# Substitutions in a nanobody designed against a bacterial restriction endonuclease

The target is a bacterial restriction endonuclease, with the sequence: MLRIDTVLTNQELMDVFKCGNAGGMRRSKKTNSLVLIFDHTKHLYDDVWKGDTLHYTGMGAEGEQQLDFQQNKTLVESRTNGVKVHLFEVFEPKKYSYIGEVYLADEPYQEKQKDKNGLLRNVWIFPLKRK

The starting nanobody, numbered sequentially along its chain like the target, is: QVQLQESGGGLVQAGGSLRLSCAASGNISSISLMGWYRQAPGKEREFVAGILSGFTFYADSVKGRFTISRDNAKNTVYLQMNSLKPEDTAVYYCAAFDSTEFRRYWGQGTQVTVSS

Predicted starting complex, target first:
Amino acid sequence: MLRIDTVLTNQELMDVFKCGNAGGMRRSKKTNSLVLIFDHTKHLYDDVWKGDTLHYTGMGAEGEQQLDFQQNKTLVESRTNGVKVHLFEVFEPKKYSYIGEVYLADEPYQEKQKDKNGLLRNVWIFPLKRK
Amino acid sequence: QVQLQESGGGLVQAGGSLRLSCAASGNISSISLMGWYRQAPGKEREFVAGILSGFTFYADSVKGRFTISRDNAKNTVYLQMNSLKPEDTAVYYCAAFDSTEFRRYWGQGTQVTVSS
């Protein structure tokens, strides 16, 4: 079991979870897990802590995000399908701080955010709490 | 409840140094990550430096000039700011994360002004 507050390199994270090397939502079927990255060094997504809840923006860098797309769907279904969700924060490039296992604590909702081209679109927001 | 109290801000000439302190009090037994953010007028609050279980993190803009440290006995984090530039002028906020409550706490802020 990975200890809370452990700081990993990207390669170490990949070795622990058997997931891909990029992206903010990384699925691993081998470990039956989903790794979420909240990267403070980027200004593209408006992920935000509100009290004890992280409001995490779903995947889809351009145009309207879809709730049933790839890892957005995985996160929705994680309430009932046994997929474990793990949260990391990045404050400095290449340093991934393990925050803990999280769960979808409330219904996802939509809000307007700019996409990678600066165009306003609906994104899905996932309210997450620590298990 | 966790309270964070910043101190050490002030006015300094470019090239000078300041040392900020942030003391945590209250139910602090599970405070793990502590650090500093800053906000200049008309700009968004940005991460400056953090410390977690001996690991340190720095924004690119301050790396090599600022040093964060923590005195666990006093539950206090320090930010040594050297080679200060006018662009470092901002209100500096202490932040702490309680890993048990899964909650982030903020201080009231301390003003740092770097004159040219």
């Amino acid at each position: 079991m990975l200890r809370i507050d452990t700081v990993l390199t990207n390669q170490e994270l990949m070795d622990v979870f058997k997931c891909g090397n990029a992206g903010g939502m990384r699925r691993s079927k081998k470990t039956n897990s989903l790794v979420l990255i909240f990267d403070h060094t980027k200004h593209l997504y408006d992920d935000v802590w509100k009290g004890d809840t992280l409001h995490y923006t779903g995947m889809g860098a351009e145009g309207e995000q879809q709730l049933d797309f790839q890892q957005n769907k995985t996160l929705v279904e994680s309430r009932t399908n046994g997929v474990k969700v793990h949260l990391f924060e990045v404050f400095e490039p290449k340093k991934y701080s393990y925050i803990g296992e999280v769960y979808l604590a409330d219904e996802p909702y939509q809000e307007k955010q700019k996409d990678k081209n600066g165009l306003l679109r609906n994104v899905w927001i996932f309210p997450l709490k620590r298990k | 409840q966790v309270q964070l109290q910043e101190s050490g801000g002030g006015l300094v000439q470019a090239g000078g140094s300041l040392r900020l302190s942030c003391a945590a009090s209250g139910n602090i037994s599970s405070i793990s990550l502590m650090g500093w953010y800053r906000q200049a007028p008309g700009k968004e609050r940005e991460f400056v430096a953090g410390i977690l279980s001996g690991f340190t993190f720095y924004a690119d803009s301050v790396k090599g000039r600022f040093t964060i440290s923590r005195d666990n006995a006093k539950n206090t984090v320090y930010l040594q700011m050297n080679s200060l530039k006018p662009e470092d002028t901002a209100v500096y906020y202490c932040a702490a994360f309680d890993s048990t409550e899964f909650r982030r706490y903020w201080g009231q802020g301390t003003q740092v002004t770097v004159s040219s």

All structures and binding outcomes described here are computed rather than measured.

1. The first design is F55Y+S99Q. In the starting binder, Phe55 of CDR2 rests against target Val7, and Ser99 of CDR3 forms a backbone hydrogen bond with target Arg130. Predicted binding trails that of the starting design, which remains the current lead. No reliable pose emerges, and this design alone cannot show which substitution is responsible.

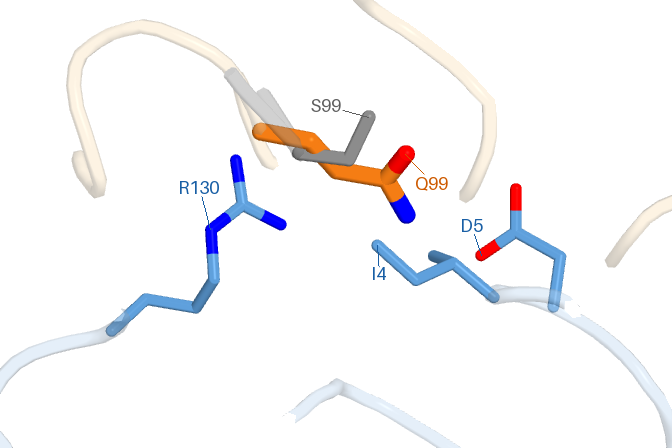
S99Q overlaid on the earlier design's pose, with the old side chain gray, the new one orange, and target Ile4, Asp5 and Arg130 blue. Throughout, dashed lines are the polar contacts of just the one model drawn; the discussion ignores those that don't recur across predictions.

2. R103I replaces a CDR3 arginine that lies against target Gly51 and Asp52. Evaluated against the target, the variant shows a predicted loss in affinity. Its placement is too uncertain to assign contacts, but a branched hydrocarbon may be a poor match for this acidic loop.

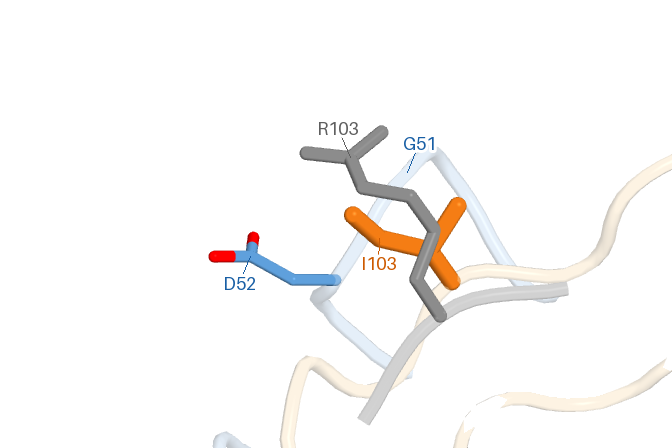
R103I overlaid on the earlier design's pose, beside target Gly51 and Asp52.

3. F55Y alone adds a hydroxyl to the CDR2 ring that touches target Val7. The substitution is a predicted winner for binding, and this design becomes the current lead. Tyr55 keeps the same contact, so the contacts do not explain the gain. The result does suggest that S99Q is the harmful change in design 1.

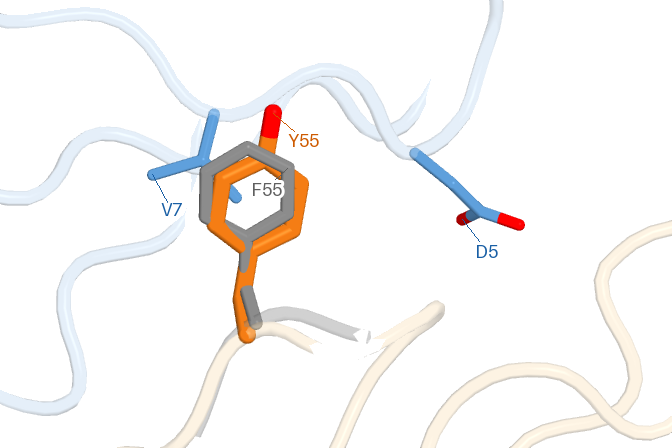
F55Y with target Asp5 and Val7.

4. T56I alters a CDR2 threonine that forms a backbone hydrogen bond with target Lys95. Modelled binding resembles that of the current lead, which is retained. Ile56 loses that bond and only grazes target Glu92, while binder Phe57 leaves target Val7. Elsewhere, binder Ser53 gains a hydrogen bond to target Asp5, binder Arg103 a salt bridge to target Asp52, and binder Arg104 a backbone-to-backbone hydrogen bond to target Gly51. These gains and losses may cancel.

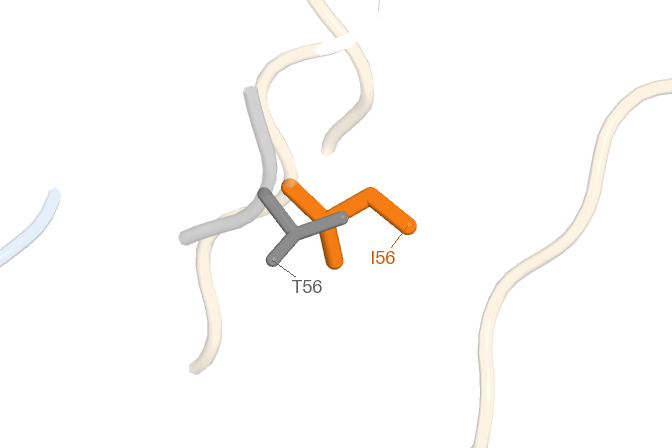
T56I, with no target residue near enough to draw.

5. Y58R places a positive charge in CDR2, where tyrosine forms a backbone hydrogen bond with target Glu92. The computed result is a loss in affinity, and the lead stands. Arg58 preserves the backbone bond but forms no salt bridge with the glutamate, so the charge apparently brings nothing to offset the loss of a largely nonpolar side chain.

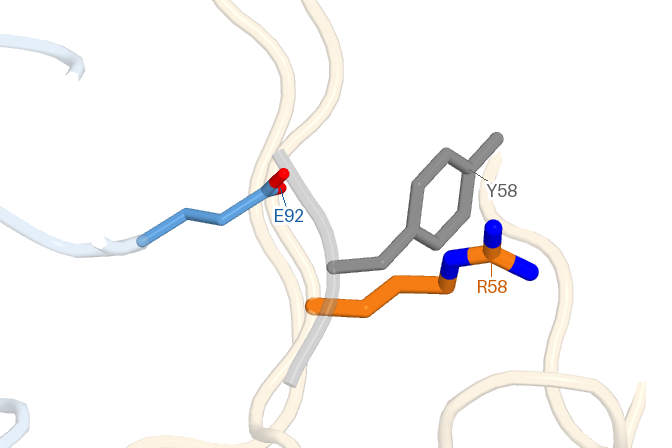
Y58R with target Glu92.

6. R103N puts a short amide in place of the CDR3 arginine, which contacts target Gly51 in the current lead. It is a predicted loser by a wide margin and is discarded. No dependable binding mode is found. Since isoleucine also fares poorly, the position probably needs arginine's length, its charge, or both.

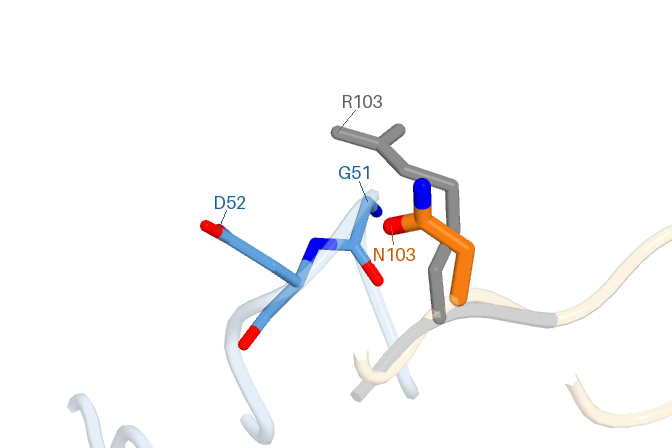
R103N with target Gly51 and Asp52.

7. T56S removes a methyl group from the CDR2 residue linked by a backbone hydrogen bond to target Lys95. Predicted binding falls behind that of the current lead, so threonine stays. Ser56 keeps the bond, but binder Thr100 loses its backbone hydrogen bond to target Arg130. Given that isoleucine is tolerated, a β-branched side chain may matter more here than a hydroxyl.

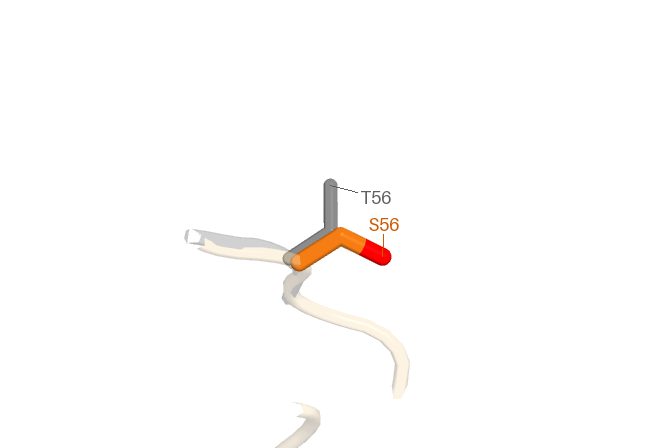
T56S, with no target residue within drawing range.

8. R104Y changes a CDR3 arginine that leans on target Trp49 and forms a salt bridge with target Glu89. The variant shows a predicted gain in affinity and becomes the current lead. Tyr104 lies against both residues and hydrogen-bonds to Glu89, although the backbone bond from binder Thr100 to target Arg130 disappears. Tyrosine plausibly suits this mixed surface by offering a ring to the tryptophan and a hydroxyl to the carboxylate.

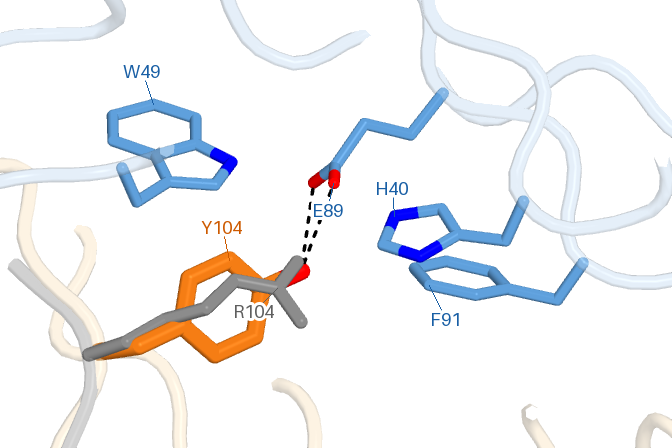
R104Y with target His40, Trp49, Glu89 and Phe91.

9. S32K introduces lysine at a CDR1 serine that only brushes target Asp5. In the prediction it is a heavy loser, and it is not kept. Lys32 engages the aspartate no more closely than serine does, leaving the size of the loss unexplained by contacts.

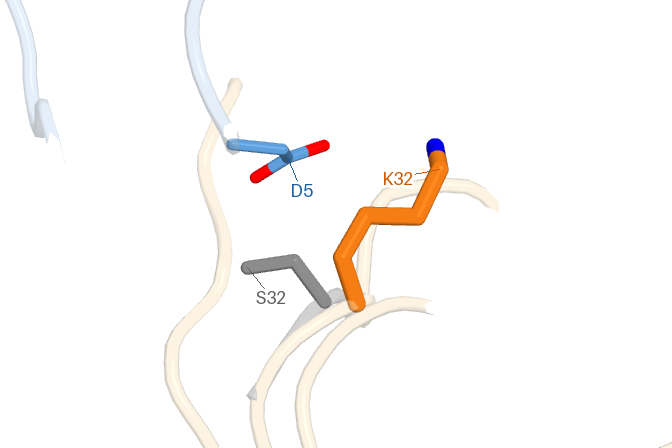
S32K with target Asp5.

10. G54D+Y55F alters adjacent CDR2 residues: Gly54 has no persistent target contact, and Tyr55 touches target Val7. Predicted binding trails far behind that of the current lead, and neither substitution is retained. Asp54 finds no stable partner, Phe55 still meets Val7, and binder framework residue Tyr37 loses contact with target His40. Reversing F55Y probably accounts for some of the loss. Aspartate may add to it by restricting the loop, but it is not tested alone.

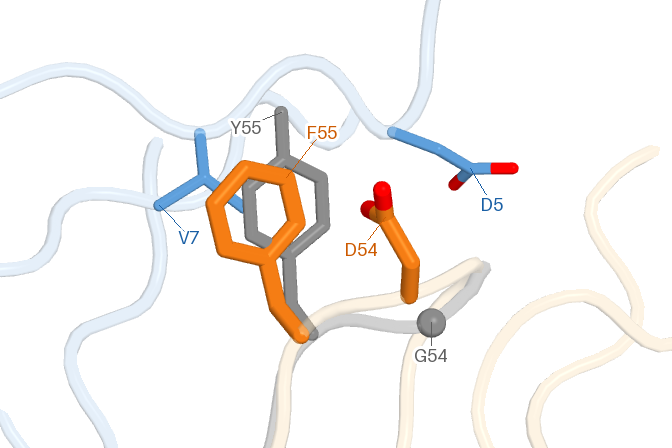
G54D+Y55F with target Asp5 and Val7.

11. Y58F removes the hydroxyl from the CDR2 tyrosine that has a backbone hydrogen bond to target Glu92. The computed outcome is a gain in affinity, making this the current lead. The backbone bond persists, so no new contact accounts for the gain. Together with Y58R, the result suggests a preference for a nonpolar side chain.

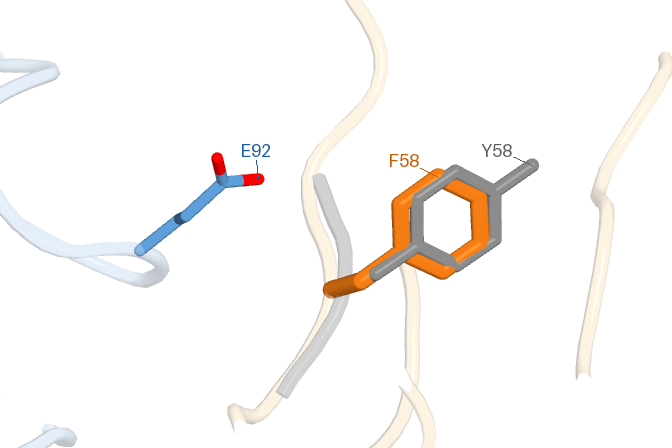
Y58F with target Glu92.

12. F102I replaces a CDR3 ring nestled among target Trp49, Ile99, Val102, Lys129 and Arg130. This is a predicted loser by a large margin, and phenylalanine stays. The variant cannot be placed with confidence. Isoleucine is also hydrophobic, but it probably lacks the size and flat face needed to fill this pocket.

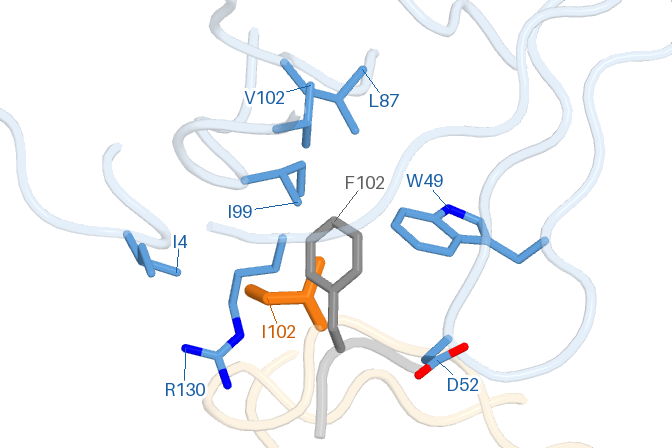
F102I with target residues including Trp49, Leu87, Ile99, Val102 and Arg130.

13. F58Y+S99N changes binder Phe58 and Ser99, which form backbone hydrogen bonds with target Glu92 and Arg130, respectively. Expected binding resembles that of the current lead, which is unchanged. Both bonds survive, and Asn99 adds a hydrogen bond to target Asp5. That bond might offset the return to the less favorable tyrosine, although the effect of S99N is not isolated.

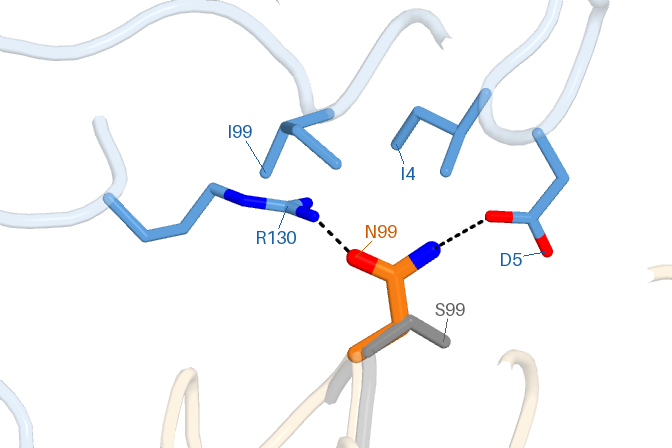
S99N with target Ile4, Asp5, Ile99 and Arg130.

14. F57L substitutes leucine for a CDR2 ring that contacts target Val7, Phe91, Glu92 and Lys95. The variant shows a large predicted loss in affinity and is set aside. No trustworthy pose is obtained, but the smaller aliphatic side chain presumably cannot span this surface or reproduce the aromatic contact with Phe91.

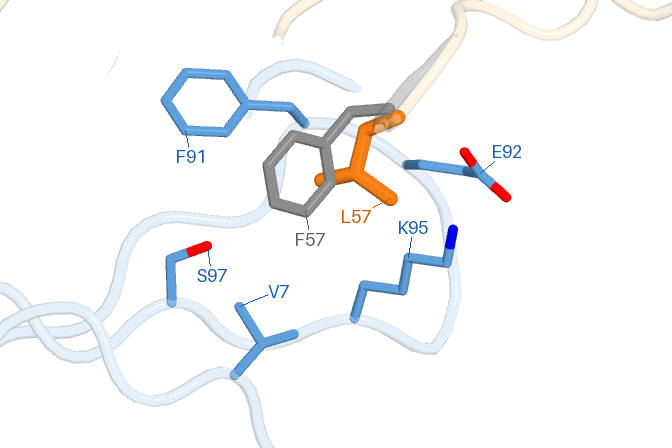
F57L overlaid on the earlier design's pose, with target Val7, Phe91, Glu92, Lys95 and Ser97.

15. F58V exchanges a ring for a small branched side chain at the CDR2 position with a backbone hydrogen bond to target Glu92. It is predicted to be neutral for binding, and the lead keeps Phe58. Val58 maintains the bond, which suggests that nonpolar character matters more here than aromaticity.

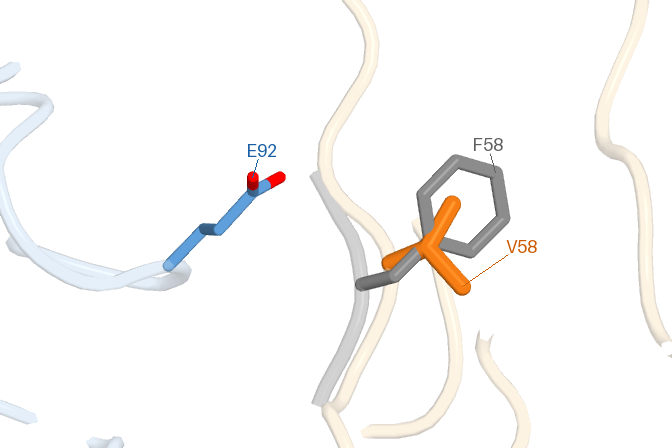
F58V with target Glu92.

16. S30G+D98V changes Ser30 in CDR1 and Asp98 in CDR3, neither of which contacts the target consistently. Predicted binding surpasses that of the current lead, and both substitutions are carried forward. The new residues also lack lasting target contacts, so the benefit may be indirect, perhaps through loop conformation or removal of a negative charge. Neither substitution can be credited separately.

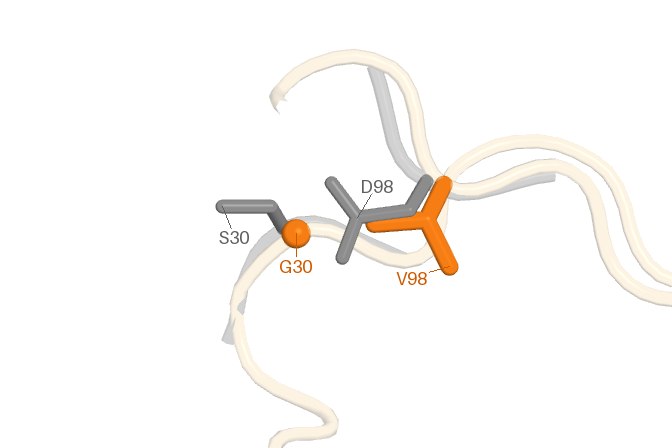
S30G+D98V, with no target residue near enough to draw.

17. L52K puts lysine in place of a CDR2 leucine that rests on target Asp5. The modelled outcome is a loss in affinity, and leucine is retained. Lys52 nevertheless keeps the contact, adding a salt bridge to Asp5 and a hydrogen bond to target Ser97, while binder Glu44 comes to touch target His43. The cost of stripping water from the lysine may outweigh these new interactions.

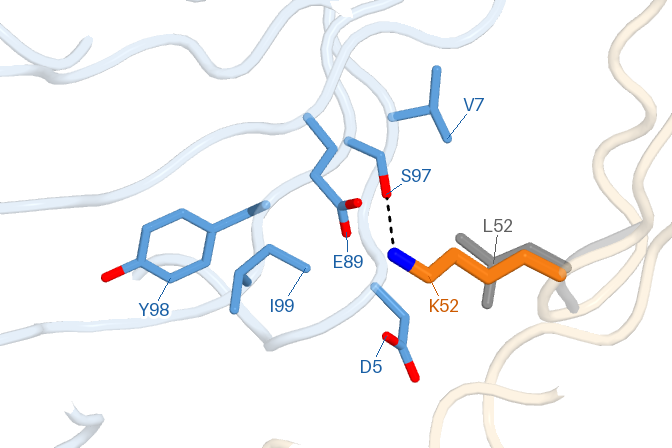
L52K with target residues including Asp5, Val7, Glu89 and Ser97.

The best design overall is design 16, which carries S30G+F55Y+Y58F+D98V+R104Y. Its interface is modelled with confidence, and its predicted binding is far better than that of the starting nanobody.

Its sequence is: QVQLQESGGGLVQAGGSLRLSCAASGNISGISLMGWYRQAPGKEREFVAGILSGYTFFADSVKGRFTISRDNAKNTVYLQMNSLKPEDTAVYYCAAFVSTEFRYYWGQGTQVTVSS

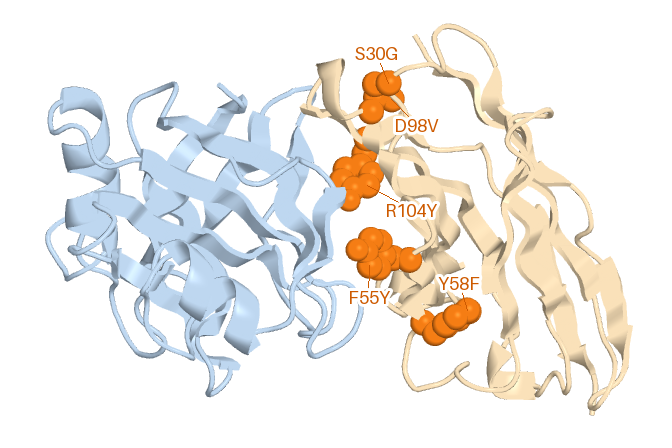
The final complex, with the target pale blue, the binder pale orange, and side chains that differ from the start as orange spheres.

Against this target, the predictions favor aromatic side chains on two patches. In CDR3, Phe102 occupies the pocket formed by target Trp49, Leu54, Leu87, Ile99, Val102, Lys129 and Arg130, while binder Tyr104 pairs contact with target Trp49 with a hydrogen bond to target Glu89. In CDR2, Phe57 spans target Val7, Phe91, Glu92 and Lys95, and tyrosine is preferred to phenylalanine at binder position 55. Other modelled contacts remain untested by substitution: binder Leu33 and Phe47 with target Phe91, binder Phe97 with target Trp49 and Ile99, binder Tyr37 with target His40, and binder Lys63 with target Glu92.

Around these anchors, the predictions favor a binder with arginine at 103, leucine at 52, a β-branched residue at 56 and a nonpolar one at 58. Serine serves at 99, where asparagine may also be tolerated, and Gly30 and Val98 are supported only as a pair. The predictions argue against replacing the rings at 57 and 102 with smaller aliphatic groups and, less certainly, against Asp54 and Gln99. They also disfavor adding positive charge at 32, 52 or 58, where predicted binding falls despite a nearby target carboxylate, even when a salt bridge forms.